Client: The target is an HPr family phosphocarrier protein from Blautia.

Target sequence: MILEVMLNSEKDAVDFVSKITTFPEHVDLSYGHYSVDAKSILGVLGIGVGKKVRLSVYSDDTKTLEESIRGYIAS

Starting binder: MSEKERVELIKRIARKAIKENGLDKGVDVFLERYKNEVSPEKLKSAKLRYLIAKMHTDDVEQIIEMLALFIFGALNQ

The two are predicted to dock like this:
């Protein structure tokens, strides 16, 4: 599953990673041709703040994860 | 030059500054290198990201990669 997310601050990045790390799924964050582990605070701080980025969730059931990060999902 | 090659170049610049000056001062020297190409607001954000990253890892190469990815993104706006 692919979502667009927006993190507006470094504080949002810390909170986002803390939520993502509670889930067992493999999750990547992408911008342009670069992809990082969304469970890595350094990866997320590298590419994931201040712009719309792509979140790739490698699971058939993502409902609980989506609810946990709903505030960061861009529409 | 590919995105990977451009990021690697930025990583080498950061690594050299850190090797010559130590971690904290080296990061300041590295960011100063971009003062005419990256906005002051984004350079302050880069410093904040460095300070947060230090709280989460001792791996200097991971910190360098994070900073290089941020600077690469800032240069392409």
């Amino acid at each position: 599953m692919i979502l667009e997310v927006m993190l507006n601050s470094e504080k949002d990045a810390v909170d986002f990673v803390s939520k993502i790390t509670t889930f067992p799924e493999h999750v990547d964050l992408s911008y342009g041709h670069y992809s990082v582990d969304a469970k890595s605070i350094l990866g997320v701080l590298g590419i994931g703040v201040g712009k719309k980025v792509r979140l790739s969730v490698y699971s058939d059931d993502t409902k609980t994860l989506e609810e946990s990060i709903r505030g960061y999902i861009a529409s | 030059m590919s995105e990977k090659e451009r990021v690697e170049l930025i990583k080498r610049i950061a690594r050299k500054a850190i090797k010559e000056n130590g971690l904290d001062k080296g990061v300041d020297v590295f960011l100063e290198r971009y003062k005419n190409e990256v906005s002051p607001e984004k350079l302050k954000s880069a410093k904040l990201r460095y300070l947060i990253a230090k709280m989460h890892t001792d791996d200097v190469e991971q910190i360098i990669e994070m900073l290089a990815l941020f600077i690469f993104g800032a240069l392409n706006q």

Consultant: All structures and binding effects here are predicted from modelled interfaces, not measured.

Client: What happens on changing the binder's glutamate 3 to lysine and isoleucine 52 to valine?

Consultant: Glu3 rests against target His33, and Ile52 against target Glu10 and Leu45. Predicted affinity is lower than for the starting design, our template. No reliable pose emerges, so new contacts are unknown, but valine may cover Leu45 less well.

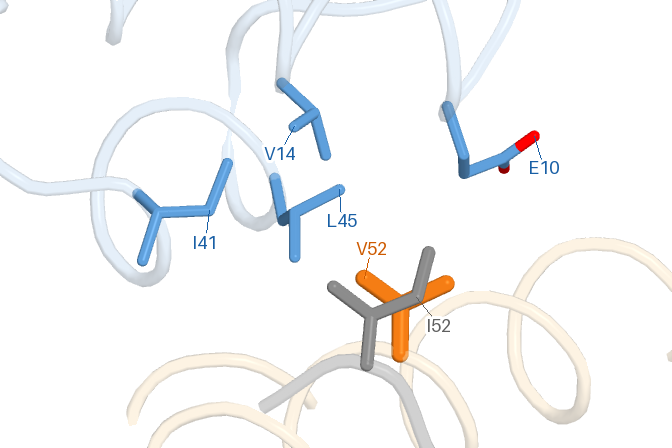
Isoleucine 52 to valine, with the old side chain gray, the new one orange, and target Glu10, Val14, Ile41 and Leu45 blue. Throughout, dashed lines are the polar contacts of just the one model drawn; only those that persist from model to model count as bonds in the text.

Client: And valine 7 to glycine, leucine 48 to phenylalanine and alanine 53 to aspartate?

Consultant: The originals touch target Tyr34, Glu10 and Leu42, respectively. This mutant underperforms in silico. Its placement is uncertain; glycine may loosen the first helix, and aspartate may suit nonpolar Leu42 poorly.

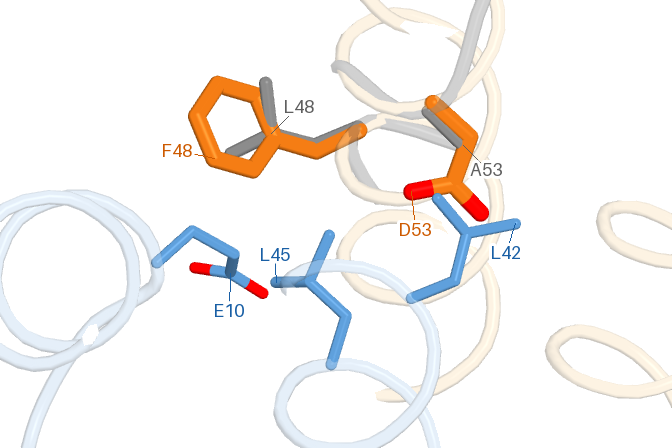
Leucine 48 to phenylalanine and alanine 53 to aspartate, overlaid on the template pose near target Glu10, Leu42 and Leu45.

Client: What about glutamate 3 to valine, lysine 4 to phenylalanine and arginine 49 to isoleucine?

Consultant: Glu3 meets target His33, and Lys4 grazes target Tyr34. Arg49 lies against target Glu10, Leu45 and Val49, forming a salt bridge to Glu10 and a hydrogen bond to Leu45's backbone. The combination is predicted to be deleterious. Without a dependable pose, the cause stays open.

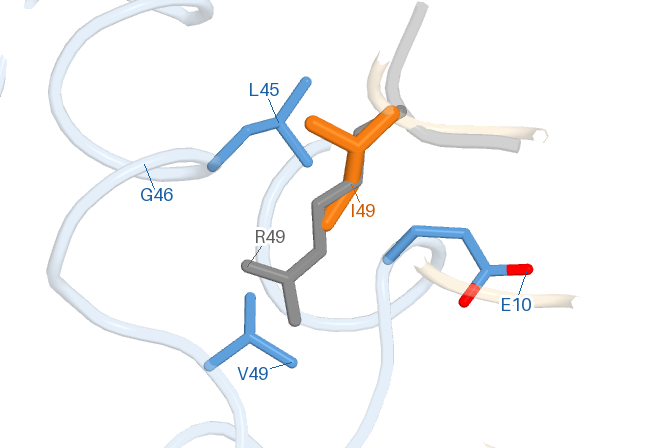
Arginine 49 to isoleucine beside target Glu10, Leu45 and Val49.

Client: Arginine 49 to asparagine, alanine 53 to valine and leucine 69 to isoleucine?

Consultant: Arg49 pairs with target Glu10, Ala53 touches target Leu42, and Leu69 contacts target Tyr34, Gly46 and Ile47. This set is predicted to be neutral, so the template stays. Asn49 retains the hydrogen bond to target Leu45, Val53 still meets Leu42, and Ile69 loses Ile47. New contacts from binder Met66 and Phe70 to target Gly46 and Gly48, respectively, may offset the lost salt bridge.

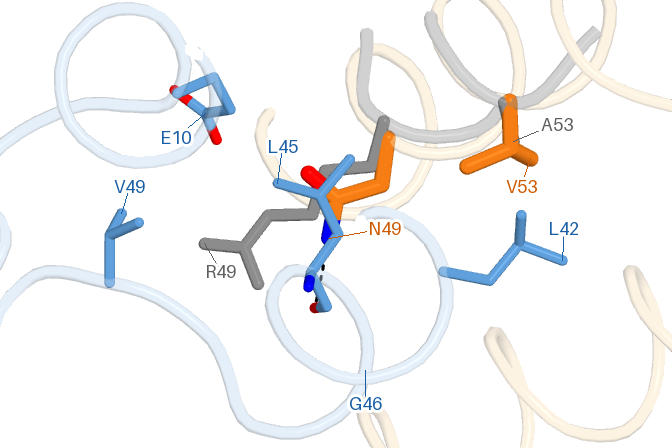
Arginine 49 to asparagine and alanine 53 to valine near target Glu10, Leu42 and Leu45.

Client: How about glutamate 3 to glycine, serine 45 to alanine and arginine 49 to methionine?

Consultant: Glu3 touches target His33, while Ser45 and Arg49 make polar contacts with target Glu10. Predicted affinity is about the same, and the template stands. Gly3 and Ala45 hardly reach the target, but Met49 lies against target Glu10, Leu45 and Val49. That suggests packing can suffice here without a salt bridge.

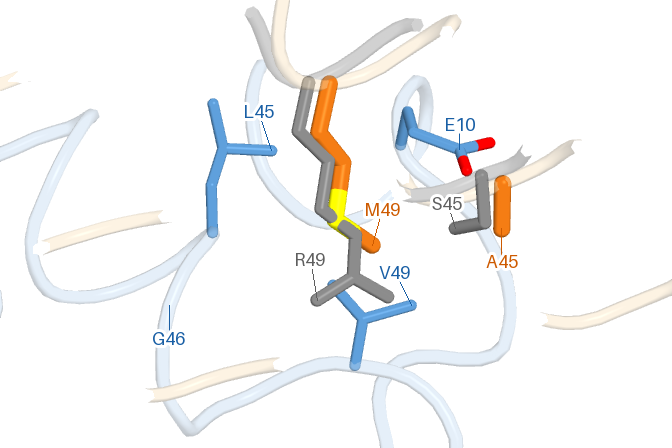
Arginine 49 to methionine and serine 45 to alanine near target Glu10, Leu45 and Val49.

Client: Valine 7 to leucine, isoleucine 52 to lysine and methionine 66 to leucine?

Consultant: Val7 contacts target Tyr34, Ile52 target Glu10 and Leu45, and Met66 target Leu42 and Leu45. By the model, this mutant is less likely to bind. Its pose is unresolved, but added charge and altered shape could disturb packing around those leucines.

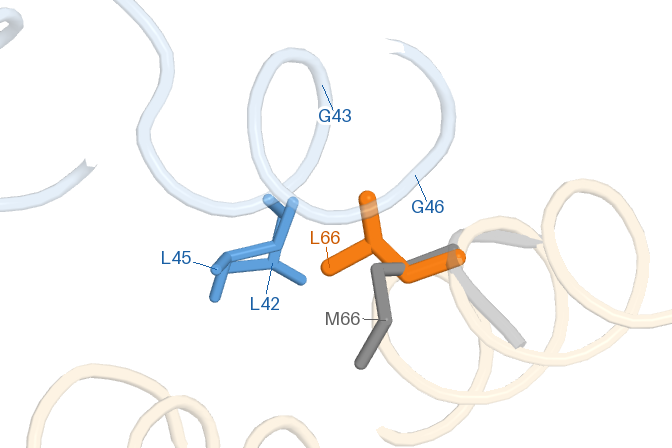
Methionine 66 to leucine, overlaid on the template pose near target Leu42 and Leu45.

Client: Histidine 56 to phenylalanine with leucine 69 to glutamate?

Consultant: His56 leans on target Ile41, and Leu69 on target Tyr34, Gly46 and Ile47. The pair is expected to reduce affinity. No convincing complex emerges; glutamate would probably pay a price for shedding water against this largely nonpolar patch.

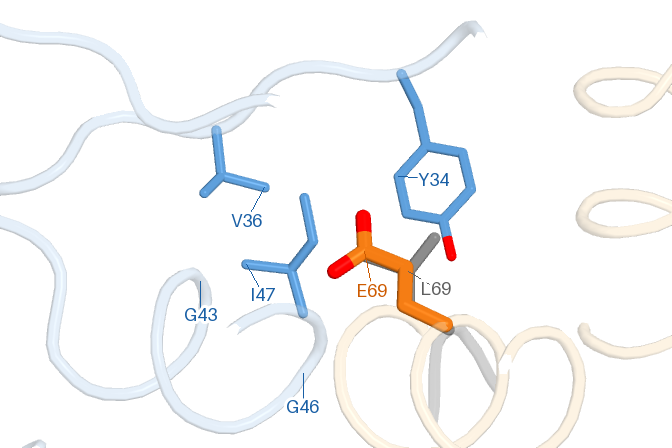
Leucine 69 to glutamate beside target Tyr34, Gly46 and Ile47.

Client: What of glutamine 62 to asparagine and isoleucine 63 to glutamate?

Consultant: Both originals only brush target Leu42. Predicted affinity is lower. The mutant cannot be placed reliably, and such faint contacts do not explain the loss.

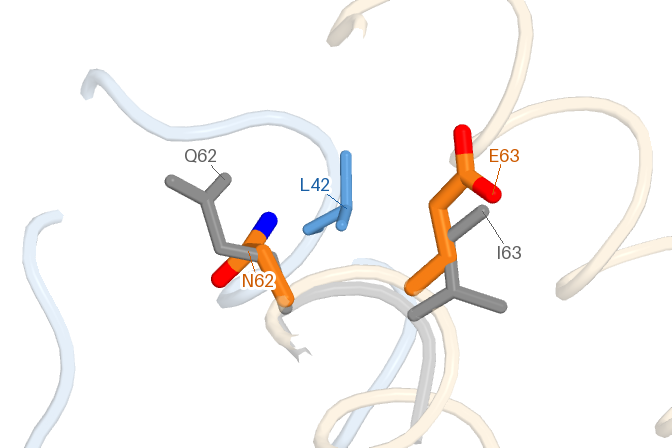
Glutamine 62 to asparagine and isoleucine 63 to glutamate, overlaid on the template pose near target Leu42.

Client: Glutamate 3 to serine and isoleucine 52 to tryptophan?

Consultant: Glu3 sits against target His33, and Ile52 against target Glu10 and Leu45. In silico, the mutant underperforms. Its contacts are uncertain, though tryptophan may be too bulky for the space isoleucine fills.

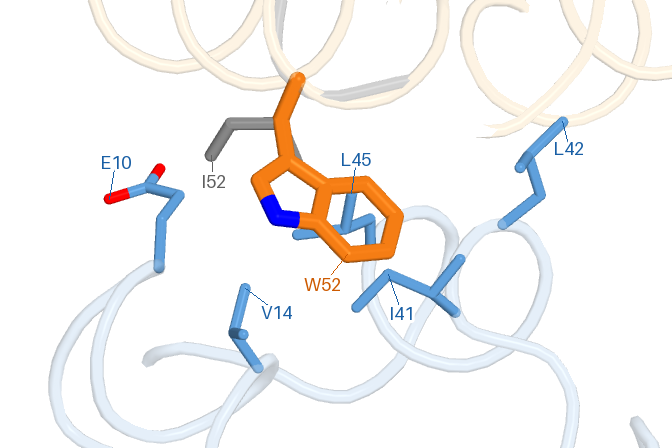
Isoleucine 52 to tryptophan, overlaid on the template pose near target Glu10, Val14 and Leu45.

Client: And arginine 49 to asparagine, isoleucine 63 to arginine and methionine 66 to lysine?

Consultant: Arg49 bridges to target Glu10, Ile63 skims target Leu42, and Met66 covers target Leu42 and Leu45. These mutations are predicted to be deleterious, with no trustworthy pose. Asn49 is tolerated in another combination, so positive charges near the leucines are the likelier problem.

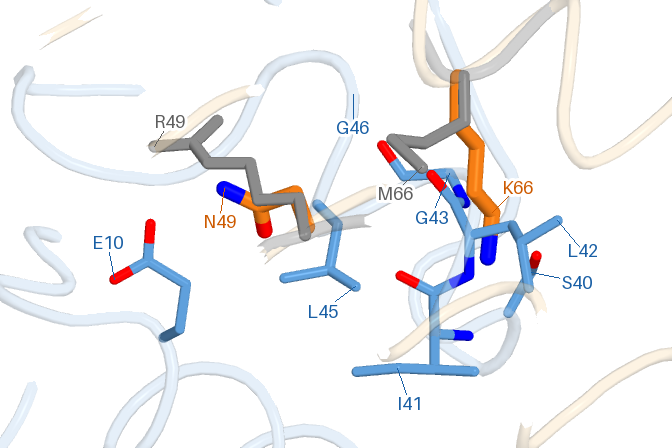
Arginine 49 to asparagine and methionine 66 to lysine, overlaid on the template pose near target Glu10, Leu42 and Leu45.

Client: Leucine 48 to alanine plus methionine 66 to alanine?

Consultant: Leu48 contacts target Glu10, and Met66 target Leu42 and Leu45. Binding is less likely, by the model. The arrangement is unclear, but two methyl groups probably cannot replace the longer side chains' packing.

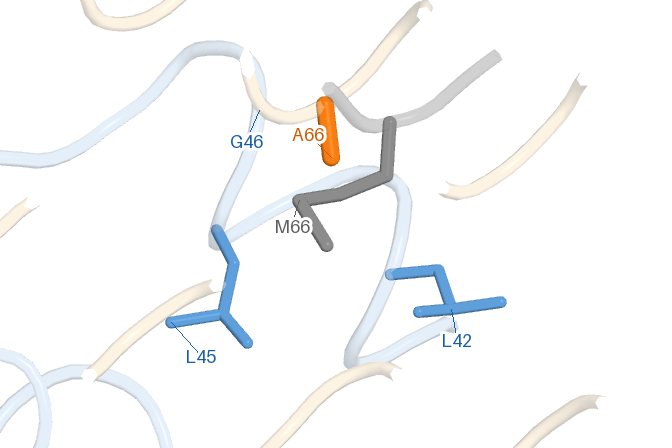
Methionine 66 to alanine beside target Leu42, Leu45 and Gly46.

Client: Serine 45 to glycine, arginine 49 to methionine and glutamine 62 to leucine?

Consultant: Ser45 and Arg49 engage target Glu10, while Gln62 grazes target Leu42. Predicted affinity is lower, and no firm pose results. Since Met49 also appears in a neutral mutant, suspicion falls on Leu62 or on glycine weakening the third helix.

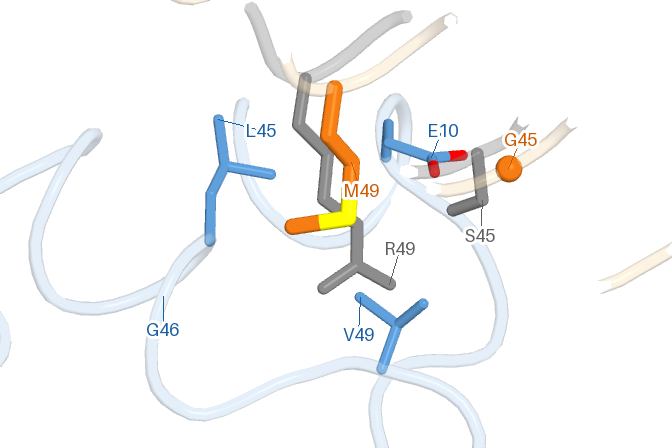
Arginine 49 to methionine and serine 45 to glycine near target Glu10, Leu45 and Val49.

Client: What about arginine 49 to alanine and phenylalanine 70 to arginine?

Consultant: Arg49 bonds to target Glu10 and Leu45, and Phe70 shares a backbone hydrogen bond with target Gly46. The pair is expected to enhance affinity greatly, and this mutant becomes the template. Ala49 still touches Leu45. Arg70 takes over the Glu10 salt bridge and the bond to Leu45's backbone, lying along target Leu45, Gly46 and Gly48. Arginine may reach these partners better from the fourth helix, with alanine making room, but neither mutation is tested alone.

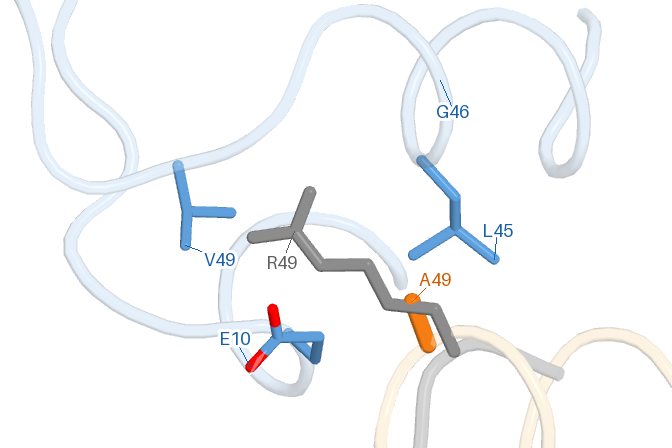
Arginine 49 to alanine beside target Glu10, Leu45 and Val49.

Client: Alanine 49 to glutamate, glutamine 62 to isoleucine and arginine 70 to serine?

Consultant: Ala49 touches target Leu45, Gln62 brushes target Leu42, and Arg70 pairs with target Glu10. By the model, this mutant is far less likely to bind. It has no reliable pose, plausibly because serine cannot form the salt bridge and Glu49 repels target Glu10.

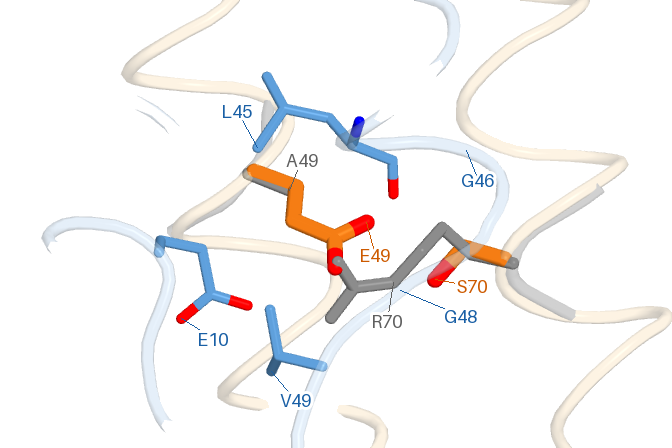
Arginine 70 to serine and alanine 49 to glutamate, overlaid on the template pose near target Glu10, Leu45 and Gly48.

Client: Tyrosine 50 to phenylalanine, glutamate 65 to aspartate and phenylalanine 72 to asparagine?

Consultant: Only Phe72 has a steady partner, target Tyr34. This mutant outperforms the template in silico and replaces it. Phe50 and Asp65 make no lasting target contact, and Asn72 only skims Tyr34. Binder Glu3 gains contact with Tyr34 as binder Val7 loses it. Arg70 keeps its polar bonds but loses packing against target Leu45 and Gly46. These shifts do not explain the gain.

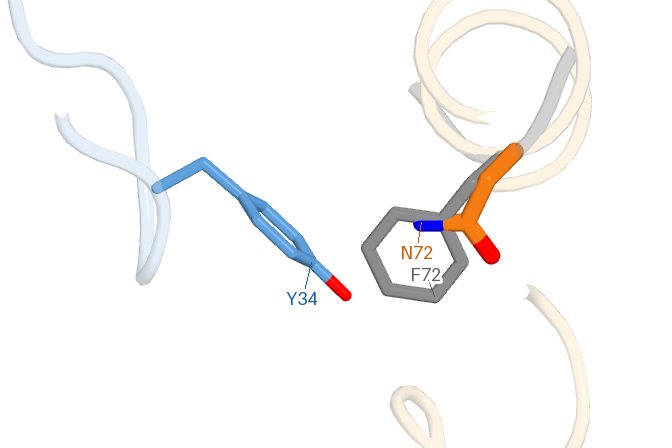
Phenylalanine 72 to asparagine beside target Tyr34.

Client: And aspartate 28 to glutamate, histidine 56 to phenylalanine and methionine 66 to alanine?

Consultant: Asp28 has no stable target contact, His56 meets target Ile41, and Met66 spans target Leu42, Leu45 and Gly46. The set is predicted to be deleterious. Glu28 stays off the interface and Phe56 keeps Ile41, but Ala66 scarcely reaches the target and binder Ala53 loses Leu42. Thinner packing there probably outweighs binder Val7 regaining target Tyr34 and Arg70 adding a backbone bond to target Gly46.

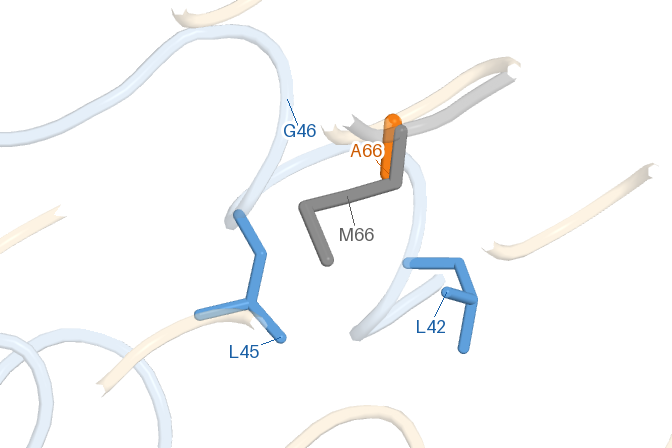
Methionine 66 to alanine near target Leu42, Leu45 and Gly46.

Client: Alanine 53 to serine with methionine 66 to arginine?

Consultant: Both originals touch target Leu42, and Met66 also reaches target Leu45 and Gly46. Predicted affinity is much lower. The complex is poorly defined; a hydroxyl and a charge likely clash with the patch's nonpolar character.

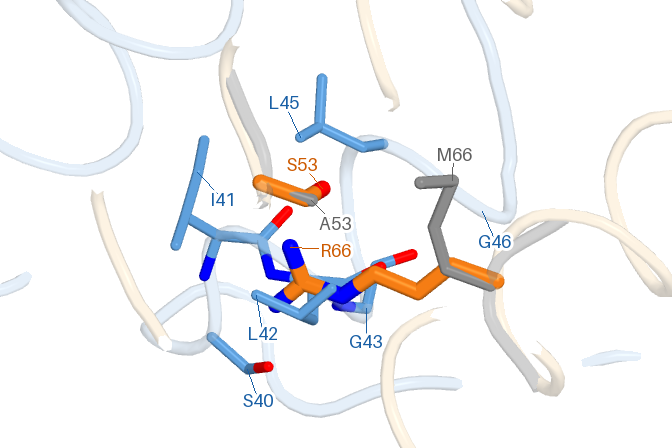
Methionine 66 to arginine and alanine 53 to serine, overlaid on the template pose near target Leu42, Leu45 and Gly46.

Client: Serine 45 to glutamine and alanine 53 to isoleucine?

Consultant: Ser45 hydrogen-bonds to target Glu10, and Ala53 rests on target Leu42. This mutant underperforms by a wide margin in silico. Gln45 loses the bond, while Ile53 contacts target Ile41, Leu42 and Leu45. Binder Leu48 and Thr57 lose target Glu10 and Leu42, respectively, and Arg70 trades packing against target Gly48 for Leu45 and Gly46. The larger side chains may unsettle the surrounding fit.

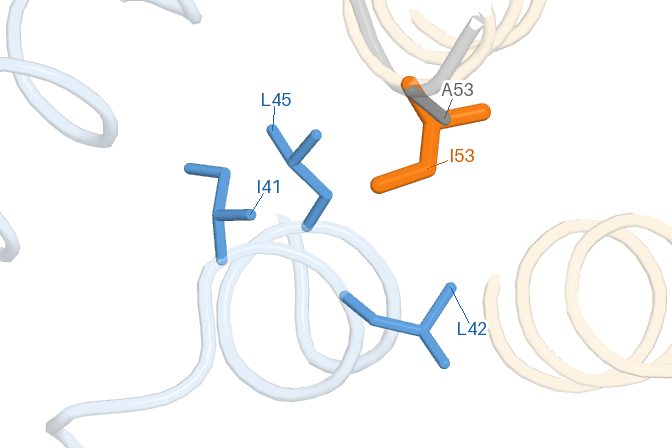
Alanine 53 to isoleucine beside target Ile41, Leu42 and Leu45.

Client: Isoleucine 52 to leucine, methionine 66 to glycine and arginine 70 to tyrosine?

Consultant: Ile52 contacts target Glu10, Val14 and Leu45, Met66 covers target Leu42, Leu45 and Gly46, and Arg70 bridges to Glu10. Together the mutations are expected to reduce affinity sharply. No credible pose emerges, perhaps because hydrophobic packing and the salt bridge vanish together.

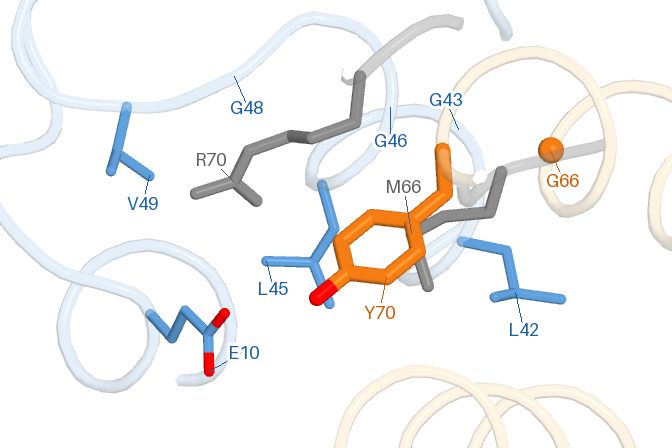
Arginine 70 to tyrosine and methionine 66 to glycine near target Glu10, Leu42 and Leu45.

Client: Which design comes out best?

Consultant: The template carrying arginine 49 to alanine, phenylalanine 70 to arginine, tyrosine 50 to phenylalanine, glutamate 65 to aspartate and phenylalanine 72 to asparagine. Its interface is modelled with confidence, and its predicted affinity is far higher than the starting binder's.

Final sequence: MSEKERVELIKRIARKAIKENGLDKGVDVFLERYKNEVSPEKLKSAKLAFLIAKMHTDDVEQIIDMLALRINGALNQ

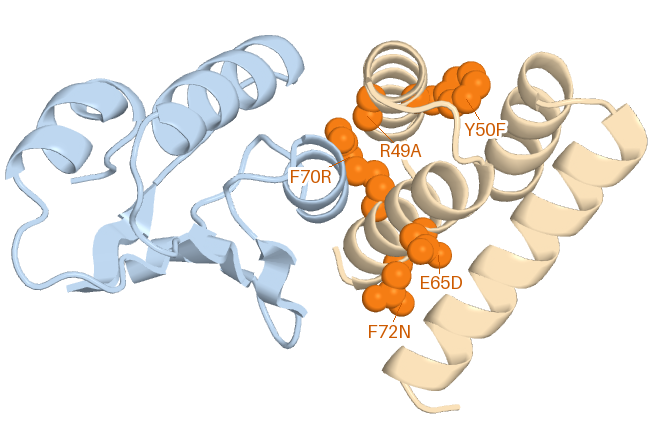
The final complex, with the target pale blue, the binder pale orange and side chains that differ from the start as orange spheres.

Client: So what does this target want from a binder?

Consultant: The predictions favor nonpolar cover over target Leu42 and Leu45, supplied by binder Ile52, a long Met66 and a small residue at 53, alanine or possibly valine. Binder Leu69 extends that cover to target Tyr34 and Gly46, while His56 meets target Ile41. For target Glu10, they favor a hydrogen bond from binder Ser45 and a salt bridge from Arg70, accompanied by Ala49.

They disfavor charge at binder positions 52, 53, 66 and 69, shrinking Met66, much added bulk at 52 or 53, and replacing Arg70. Every mutant combines mutations, so these preferences for single positions remain inferences.